# Nanobody substitutions at the helical face of a Catenibacterium DUF2599 protein

A phenylalanine, presented on a helix among other nonpolar side chains, marked the binding site on the target, a DUF2599 domain-containing protein from Catenibacterium. The binder was a 126-residue nanobody, numbered here sequentially rather than by an antibody scheme. All structures and changes in binding were computed, and none was checked by experiment.

Target sequence: MDMLKASIKTYTYNEYFKSVKWITRKGVVSLSITPTSKLYGRTYNNANVLAVHAATAWSLLYKKHKSSSKWKNTASLEAQFNCHVIFAGPNKTPWNIEPHRTETNWAIVVKNFCNP

Starting nanobody: QVQLQESGGGLVQAGGSLRLSCAASGNTNRILATGWYRQAPGKERELVASIILNRYTNYADSVKGRFTISRDNAKNTVYLQMNSLKPEDTAVYYCAASVSYSDPSKLFSPSGYNYWGQGTQVTVSS

Predicted complex (target, then binder):
Amino acid sequence: MDMLKASIKTYTYNEYFKSVKWITRKGVVSLSITPTSKLYGRTYNNANVLAVHAATAWSLLYKKHKSSSKWKNTASLEAQFNCHVIFAGPNKTPWNIEPHRTETNWAIVVKNFCNP
Amino acid sequence: QVQLQESGGGLVQAGGSLRLSCAASGNTNRILATGWYRQAPGKERELVASIILNRYTNYADSVKGRFTISRDNAKNTVYLQMNSLKPEDTAVYYCAASVSYSDPSKLFSPSGYNYWGQGTQVTVSS
């Protein structure tokens, strides 16, 4: 096991997320996420550290929002979320992830700017 | 600085298997993606397989189901298991690493990879 991973301090929901809310734009439902700097890919100089924070933040987001009637296509939502964590940064907030999307292949998600 | 060292290439009969290794050293913490590219004589370098954030794998259509990319984080080593090899797989295979967090589309082309190994020859005889 990577000792760095075992020692990584993770954060709470409110430490990762400033705002998370359901929105509808032109009939399209999105979960609109305004992250803190603790969730920007560029905050960390270590990809393994970033991966731990992304997984932790996703787990917290999932647990809080999965019971909404608007939540569906969990694997696609996770792919969209992780794409935003790595590439979107503060200049592209809020991050919108969209339950109607079914694409789970991360290469395709990435090629479509995190919203396939 | 990141240094990449490939090993495991060689000559193999069609239908056989090889495992390529790519050991990374130096300042490896920022590596976002590691990929295997190949170049046959007279052809452009093409993506074979990649692994991103130690999780997301991608394969060229021509190798899906036959090749598997994997990573051993403790050894900073990425492997390409190549099964059911065909003469068409003959090429120099290059390991590449990307530290590019700003343009996701570049992870699927050589221009998005910052560090490259020397290449290892794979030859598949009929």

In the starting model, the binder's CDR1 loop met the target's Tyr44 to Ala47, Ile86 and Phe87. CDR2 reached across the target's Ala51, Glu78, Asn82 and Trp106, while CDR3 covered its Phe87, Ala107, Val110 and Lys111. Each variant was built on the best design so far and compared with it.

## CDR2 against the target helices

Lysine in place of Arg55, in CDR2, left predicted affinity essentially unchanged. Both side chains formed a salt bridge with the target's Glu78, so either positive group appeared adequate. Arginine was retained.

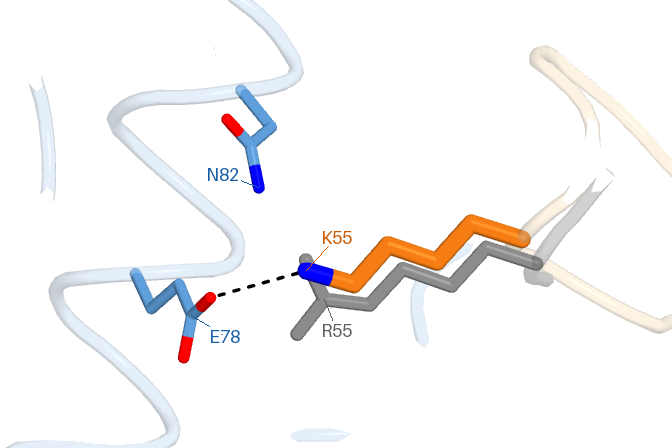
Lysine in place of Arg55 near target Glu78 and Asn82, with the old side chain gray, the new one orange and target residues blue. These views use one predicted model apiece and draw its polar contacts as dashes; the discussion ignores those that don't recur across predictions.

With isoleucine in place of Leu53, also in CDR2, the modelled interaction got stronger. Leucine had rested against the target's Ala47, Ala51 and Ile86, and isoleucine exchanged Ala47 for Leu50. Branching nearer the backbone probably suited the shape of this nonpolar patch. The variant became the best design so far.

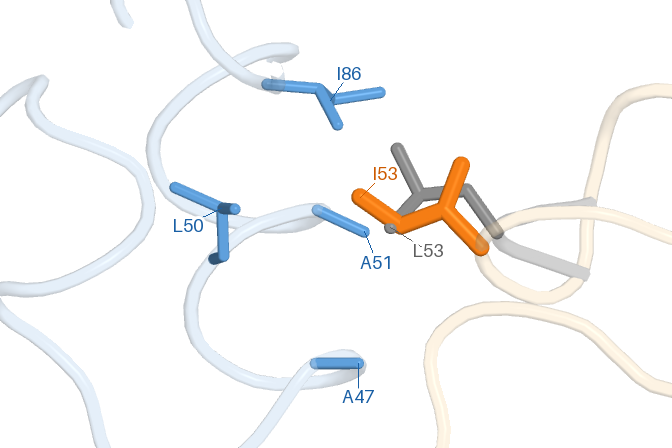
Isoleucine in place of Leu53, with target Ala47, Leu50, Ala51 and Ile86.

## The nonpolar surface under CDR2 and CDR3

Methionine in place of Tyr101, in CDR3, lowered predicted affinity. Tyrosine had lightly brushed the target's Gly41, Ala47, Leu50, Ile86 and Phe87. Methionine settled against Gly41 alone, and the binder's Ile53 lost contact with target Leu50 and Ala51. The broad ring may have supported neighboring contacts, and it was kept.

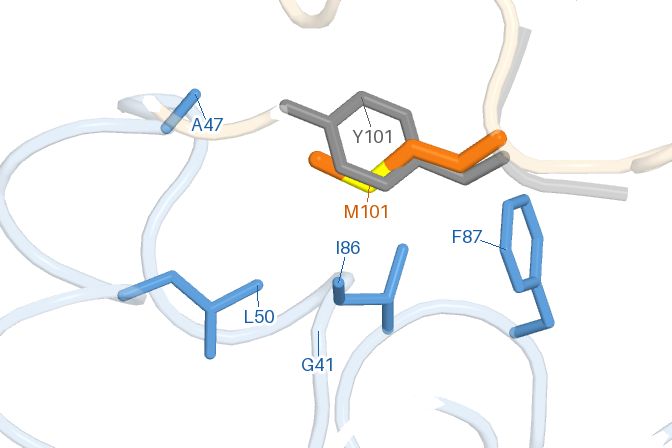
Methionine in place of Tyr101, with target Gly41, Ala47, Leu50, Ile86 and Phe87.

Tyrosine in place of Phe108, further along CDR3, performed about equally in silico. The ring still lay against the target's Ala107 and Lys111 but left Val110, and the binder's Asn58 lost its contact with Ala107. The added hydroxyl seemed tolerated, but the substitution was not carried forward.

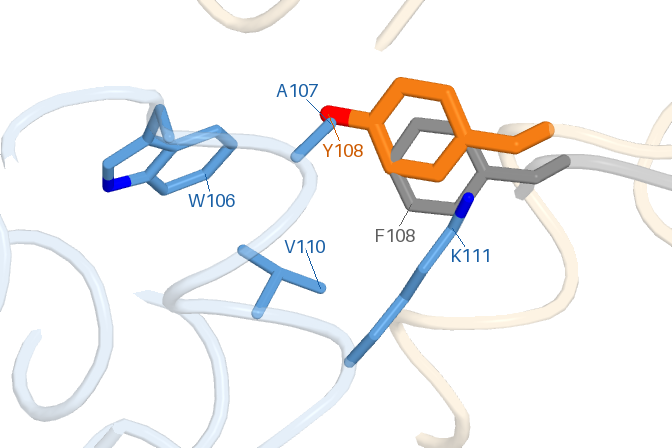
Tyrosine in place of Phe108, with target Trp106, Ala107, Val110 and Lys111.

A variant with threonine in place of Ile53 was predicted to bind more weakly, and was set aside. Threonine held on to the target's Ile86 but not Leu50 or Ala51, and the hydrogen bond from binder Asn29 to target Asn46 disappeared. Threonine branches as isoleucine does, so branching apparently did not suffice without nonpolar bulk.

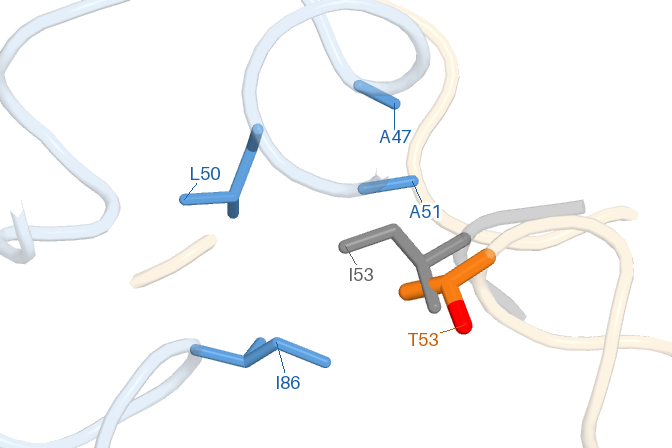
Threonine in place of Ile53, with target Ala47, Leu50, Ala51 and Ile86.

## Around the target's Ala47 and Asn48

Computed binding held steady with glutamine in place of Asn54, in CDR2. Asparagine had only grazed the target's Asn48, whereas the longer amide formed a hydrogen bond with it. Such a bond may do little more than replace one to water. Asparagine stayed.

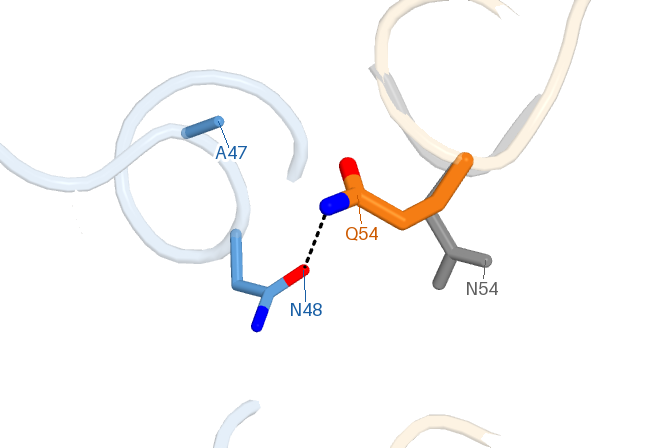
Glutamine in place of Asn54, with target Ala47 and Asn48.

Leucine in place of Tyr101 underperformed in silico. It traded tyrosine's wide, light contact for closer contact with the target's Ile86 and Phe87. Elsewhere, binder Leu32 gained target Ala47, binder Tyr56 gained Ile86, and binder Asn73 formed a hydrogen bond to Asn48. However, the binder's Asn29 lost its hold on target Asn46 and Ala47, including a bond between backbones. That loss may have outweighed the gains, and tyrosine remained.

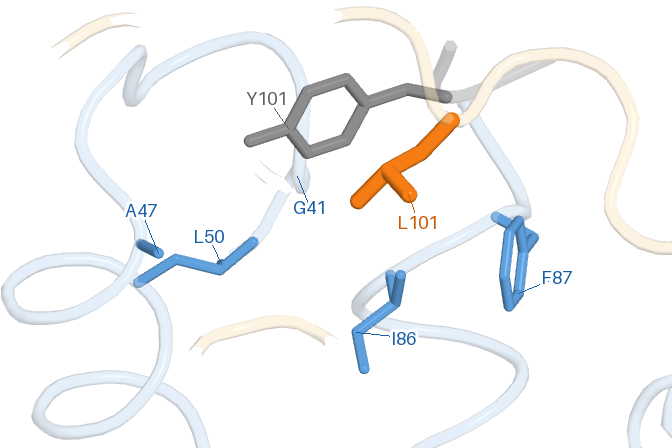
Leucine in place of Tyr101, with target Gly41, Ala47, Leu50, Ile86 and Phe87.

## The target's Glu78, Asn82 and Trp106

Predicted affinity decreased with phenylalanine in place of Tyr56, in CDR2. The ring stayed against the target's Asn82 and Trp106 and added Ile86, but without a hydroxyl it could not hydrogen-bond to Asn82. CDR1 also loosened: binder Asn29 lost its hydrogen bond to target Asn46, Arg30 left target Asn45, and Leu32 left target Ile86. The hydroxyl may have helped position the binder, and tyrosine was kept.

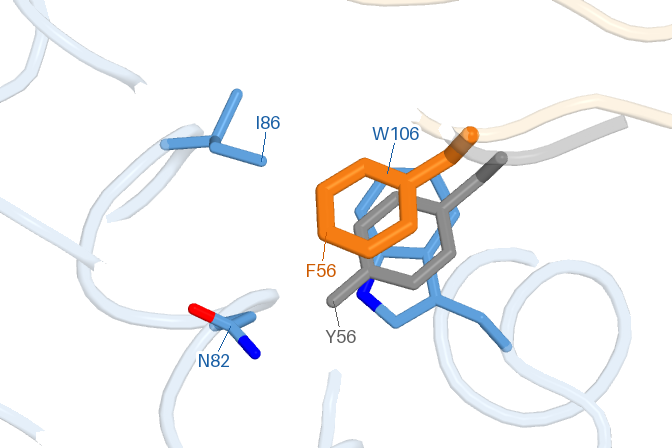
Phenylalanine in place of Tyr56, with target Asn82, Ile86 and Trp106.

Glutamate in place of Tyr56, together with serine in place of Asn58, made the modelled interaction far weaker. Glutamate preserved the hydrogen bond to target Asn82 and the contacts with Asn82 and Trp106. Serine only skimmed the target's Asn105 and Ala107, where asparagine had sat against Ala107. Exchanging a ring for a charge beside tryptophan could be costly, but the two effects could not be separated. Neither substitution was adopted.

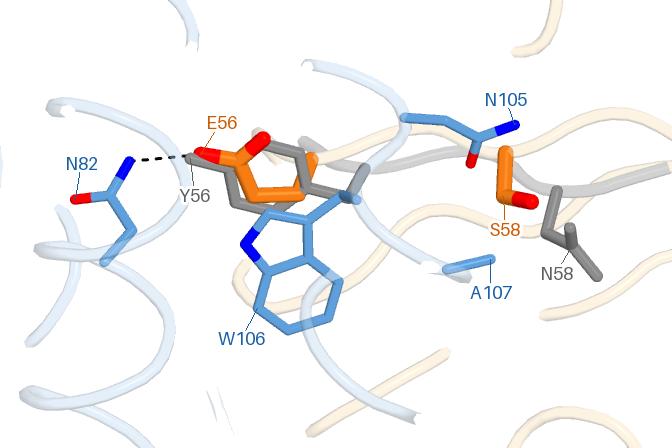
Glutamate in place of Tyr56 and serine in place of Asn58, with target Asn82, Asn105, Trp106 and Ala107.

When isoleucine was put in place of Arg55, computed binding went down. The salt bridge to the target's Glu78 gave way to faint contact with its Ala51. Since lysine had been tolerated, the positive charge was probably what mattered, and arginine remained.

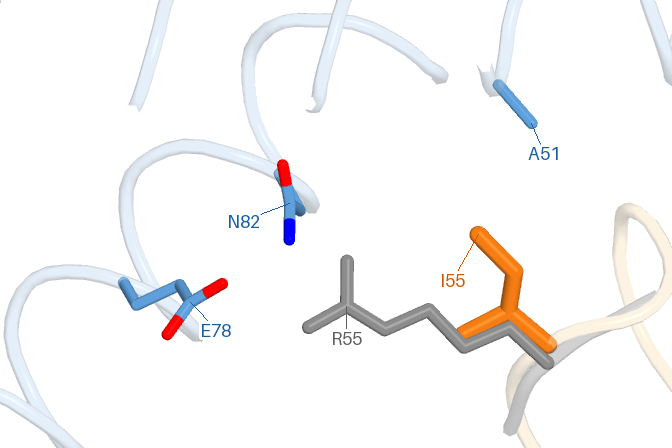
Isoleucine in place of Arg55, with target Ala51, Glu78 and Asn82.

## The target's Ile86 and Phe87

Tyrosine in place of Leu107, in CDR3, weakened the modelled interaction. Both residues contacted the target's Phe87, but with tyrosine present the binder's Leu32 no longer did. The larger side chain may have crowded this shared surface, so leucine stayed.

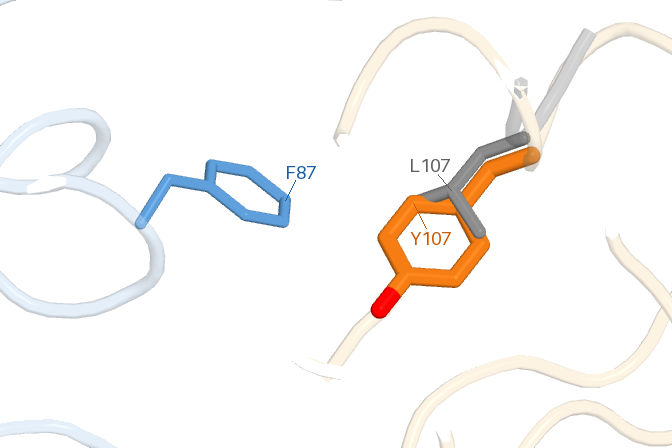
Tyrosine in place of Leu107, with target Phe87.

Serine in place of Ile53 also reduced predicted affinity and was not kept. It lost the target's Leu50 and scarcely reached Ala51 and Ile86. As with threonine, a small polar side chain seemed to leave the nonpolar patch poorly covered.

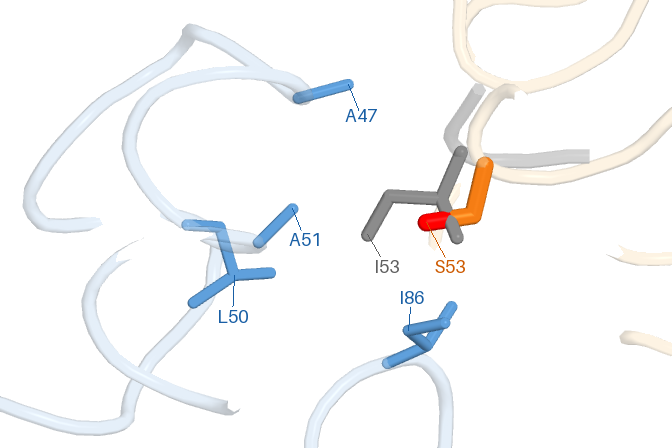
Serine in place of Ile53, with target Ala47, Leu50, Ala51 and Ile86.

With valine in place of Pro104, in CDR3, computed binding fell sharply. Valine met the same target residues, Phe87 and Val110, although binder Asn29 lost its hydrogen bond to target Asn46. The contacts hardly explained so large a drop. Proline restricts the backbone and may have held the loop in shape, and it was retained.

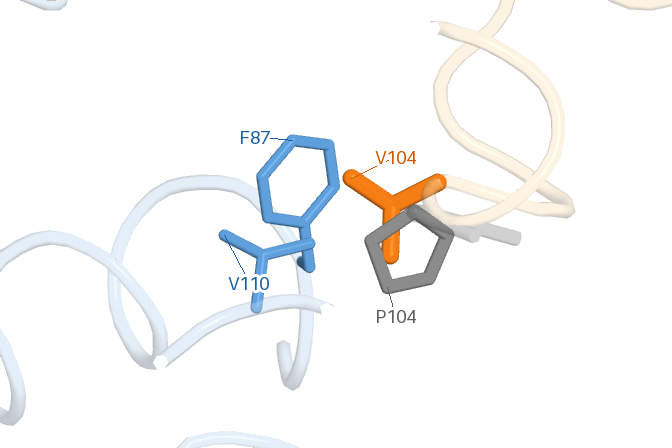
Valine in place of Pro104, with target Phe87 and Val110.

## The margins of the site and CDR1

Aspartate in place of Asn54 made no appreciable difference to predicted affinity. Slight contact with the target's Asn48 was replaced by a salt bridge to its Lys5. As with glutamine, a new polar link brought no evident benefit, perhaps because water competed for it. Asparagine again stayed.

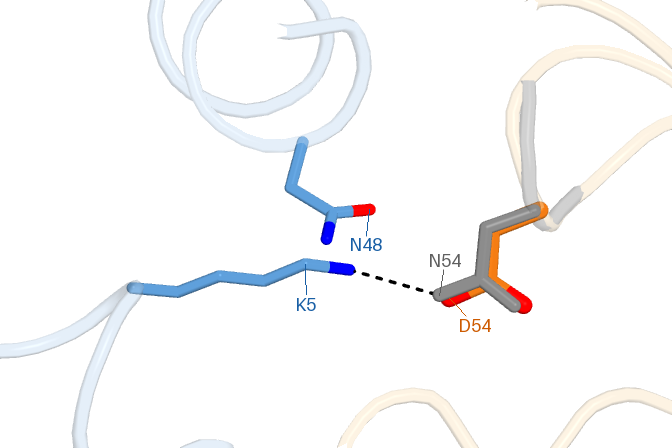
Aspartate in place of Asn54, with target Lys5 and Asn48.

A variant with asparagine in place of Ser100, in CDR3, was predicted to bind more tightly and became the best design so far. Both residues made only marginal contact with the target's Phe87, so the contacts did not explain the gain. An effect on loop conformation was one possibility.

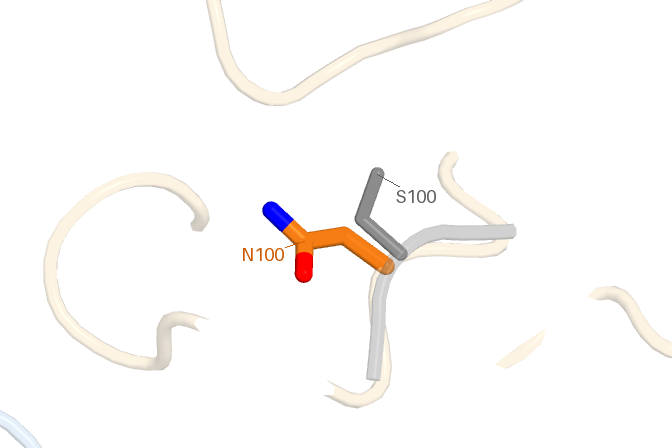
Asparagine in place of Ser100, with no target residue near enough to be drawn.

Methionine in place of Tyr101, now alongside Asn100, again underperformed in silico. Tyrosine's light contacts, which here included the target's Arg42, narrowed to closer contact with Gly41 alone. The binder's Arg30 also lost its hydrogen bond to the backbone of target Tyr44. Each replacement of this tyrosine had disturbed contacts elsewhere, suggesting a supporting role, and it was kept.

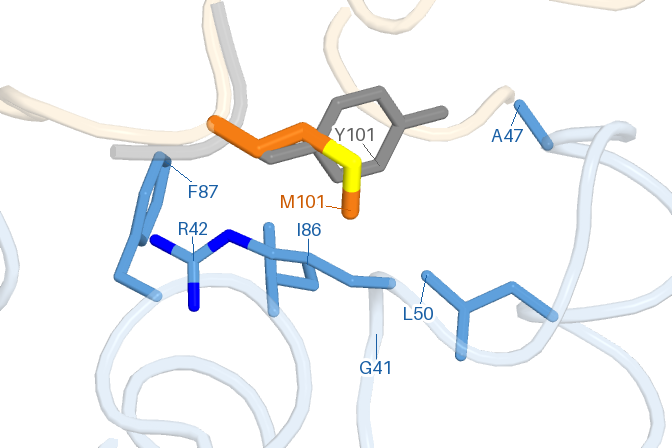
Methionine in place of Tyr101, with target Gly41, Arg42, Ala47, Leu50, Ile86 and Phe87.

Computed binding went down with tyrosine in place of Asn29, in CDR1. Contact with the target's Asn46 and the backbone bond to Ala47 survived. The hydrogen bond to Asn46 did not, nor did the one from binder Arg30 to the backbone of target Tyr44. A compact amide probably fitted this polar loop better, and asparagine remained.

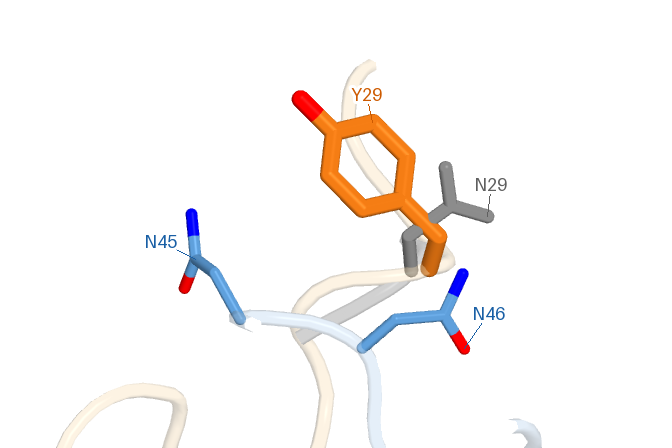
Tyrosine in place of Asn29, with target Asn45 and Asn46.

## The helix bearing the target's Trp106

Valine in place of Ile52, in CDR2, combined with tyrosine in place of Phe108, increased predicted affinity, and both were carried forward. Valine kept the contact with the target's Trp106, and tyrosine matched phenylalanine's contacts with Ala107, Val110 and Lys111, leaving no clear explanation. Tyrosine alone had been neutral, but that was before Asn100 was introduced, and valine was never tested alone. Neither could therefore be credited separately.

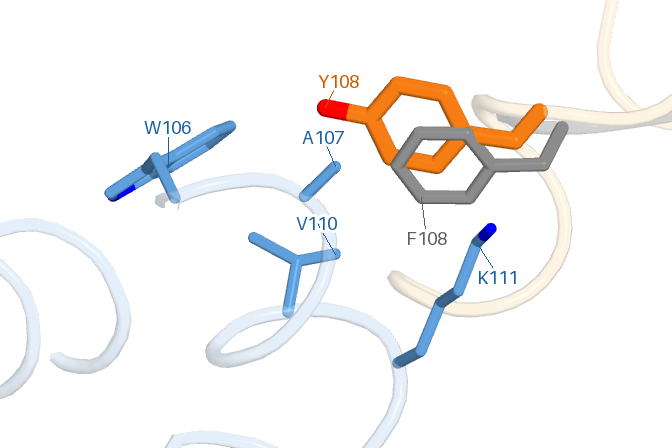
Tyrosine in place of Phe108, with target Trp106, Ala107, Val110 and Lys111.

## The resulting complex

This variant was the best overall and carried Val52, Ile53, Asn100 and Tyr108. It far outperformed the starting nanobody in silico, although its interface was predicted with only moderate confidence. In this model the binder's Tyr101 lay against target Gly41, Pro104 also reached target Phe113, and Arg30 sat near the like charge of target Arg42.

Final nanobody: QVQLQESGGGLVQAGGSLRLSCAASGNTNRILATGWYRQAPGKERELVASIVINRYTNYADSVKGRFTISRDNAKNTVYLQMNSLKPEDTAVYYCAASVNYSDPSKLYSPSGYNYWGQGTQVTVSS

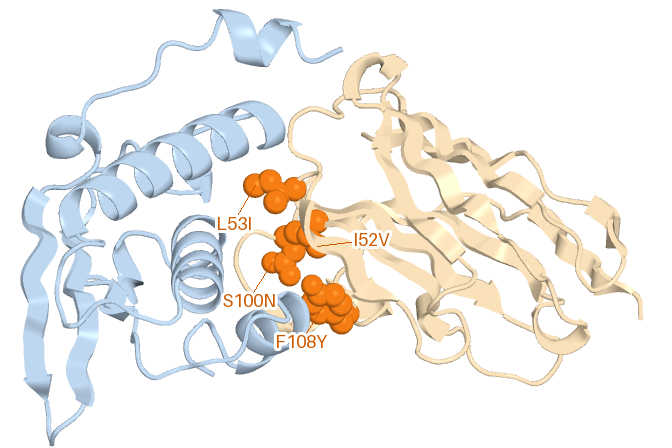
The whole final complex, with the target pale blue, the binder pale orange and side chains that differ from the start as orange spheres.

## What the predictions favored at this target

The predictions favored close nonpolar coverage of the target's Leu50, Ala51, Ile86 and Phe87. On the binder, that meant isoleucine at 53, proline at 104 and leucine at 107, with the untested Leu32 alongside and tyrosine's broad ring at 101. Valine at 52 and an aromatic ring at 108 covered the helix running from target Trp106 to Lys111. Asparagine was preferred to serine at 100, for reasons that remained unclear.

The favored polar partners were a positive side chain at binder position 55 for target Glu78, tyrosine at 56 for target Asn82, and asparagine at 29 for target Asn46. New polar links from position 54 brought no predicted gain.

The models argued against small polar residues at 53, methionine or leucine at 101, tyrosine at 29 or 107, and removal of the charge at 55 or the hydroxyl at 56. The largest predicted losses came from valine at 104 and from glutamate at 56 paired with serine at 58. Several unfavorable substitutions also broke CDR1 hydrogen bonds from a distance, so a new local contact was best judged together with its effects on the rest of the interface.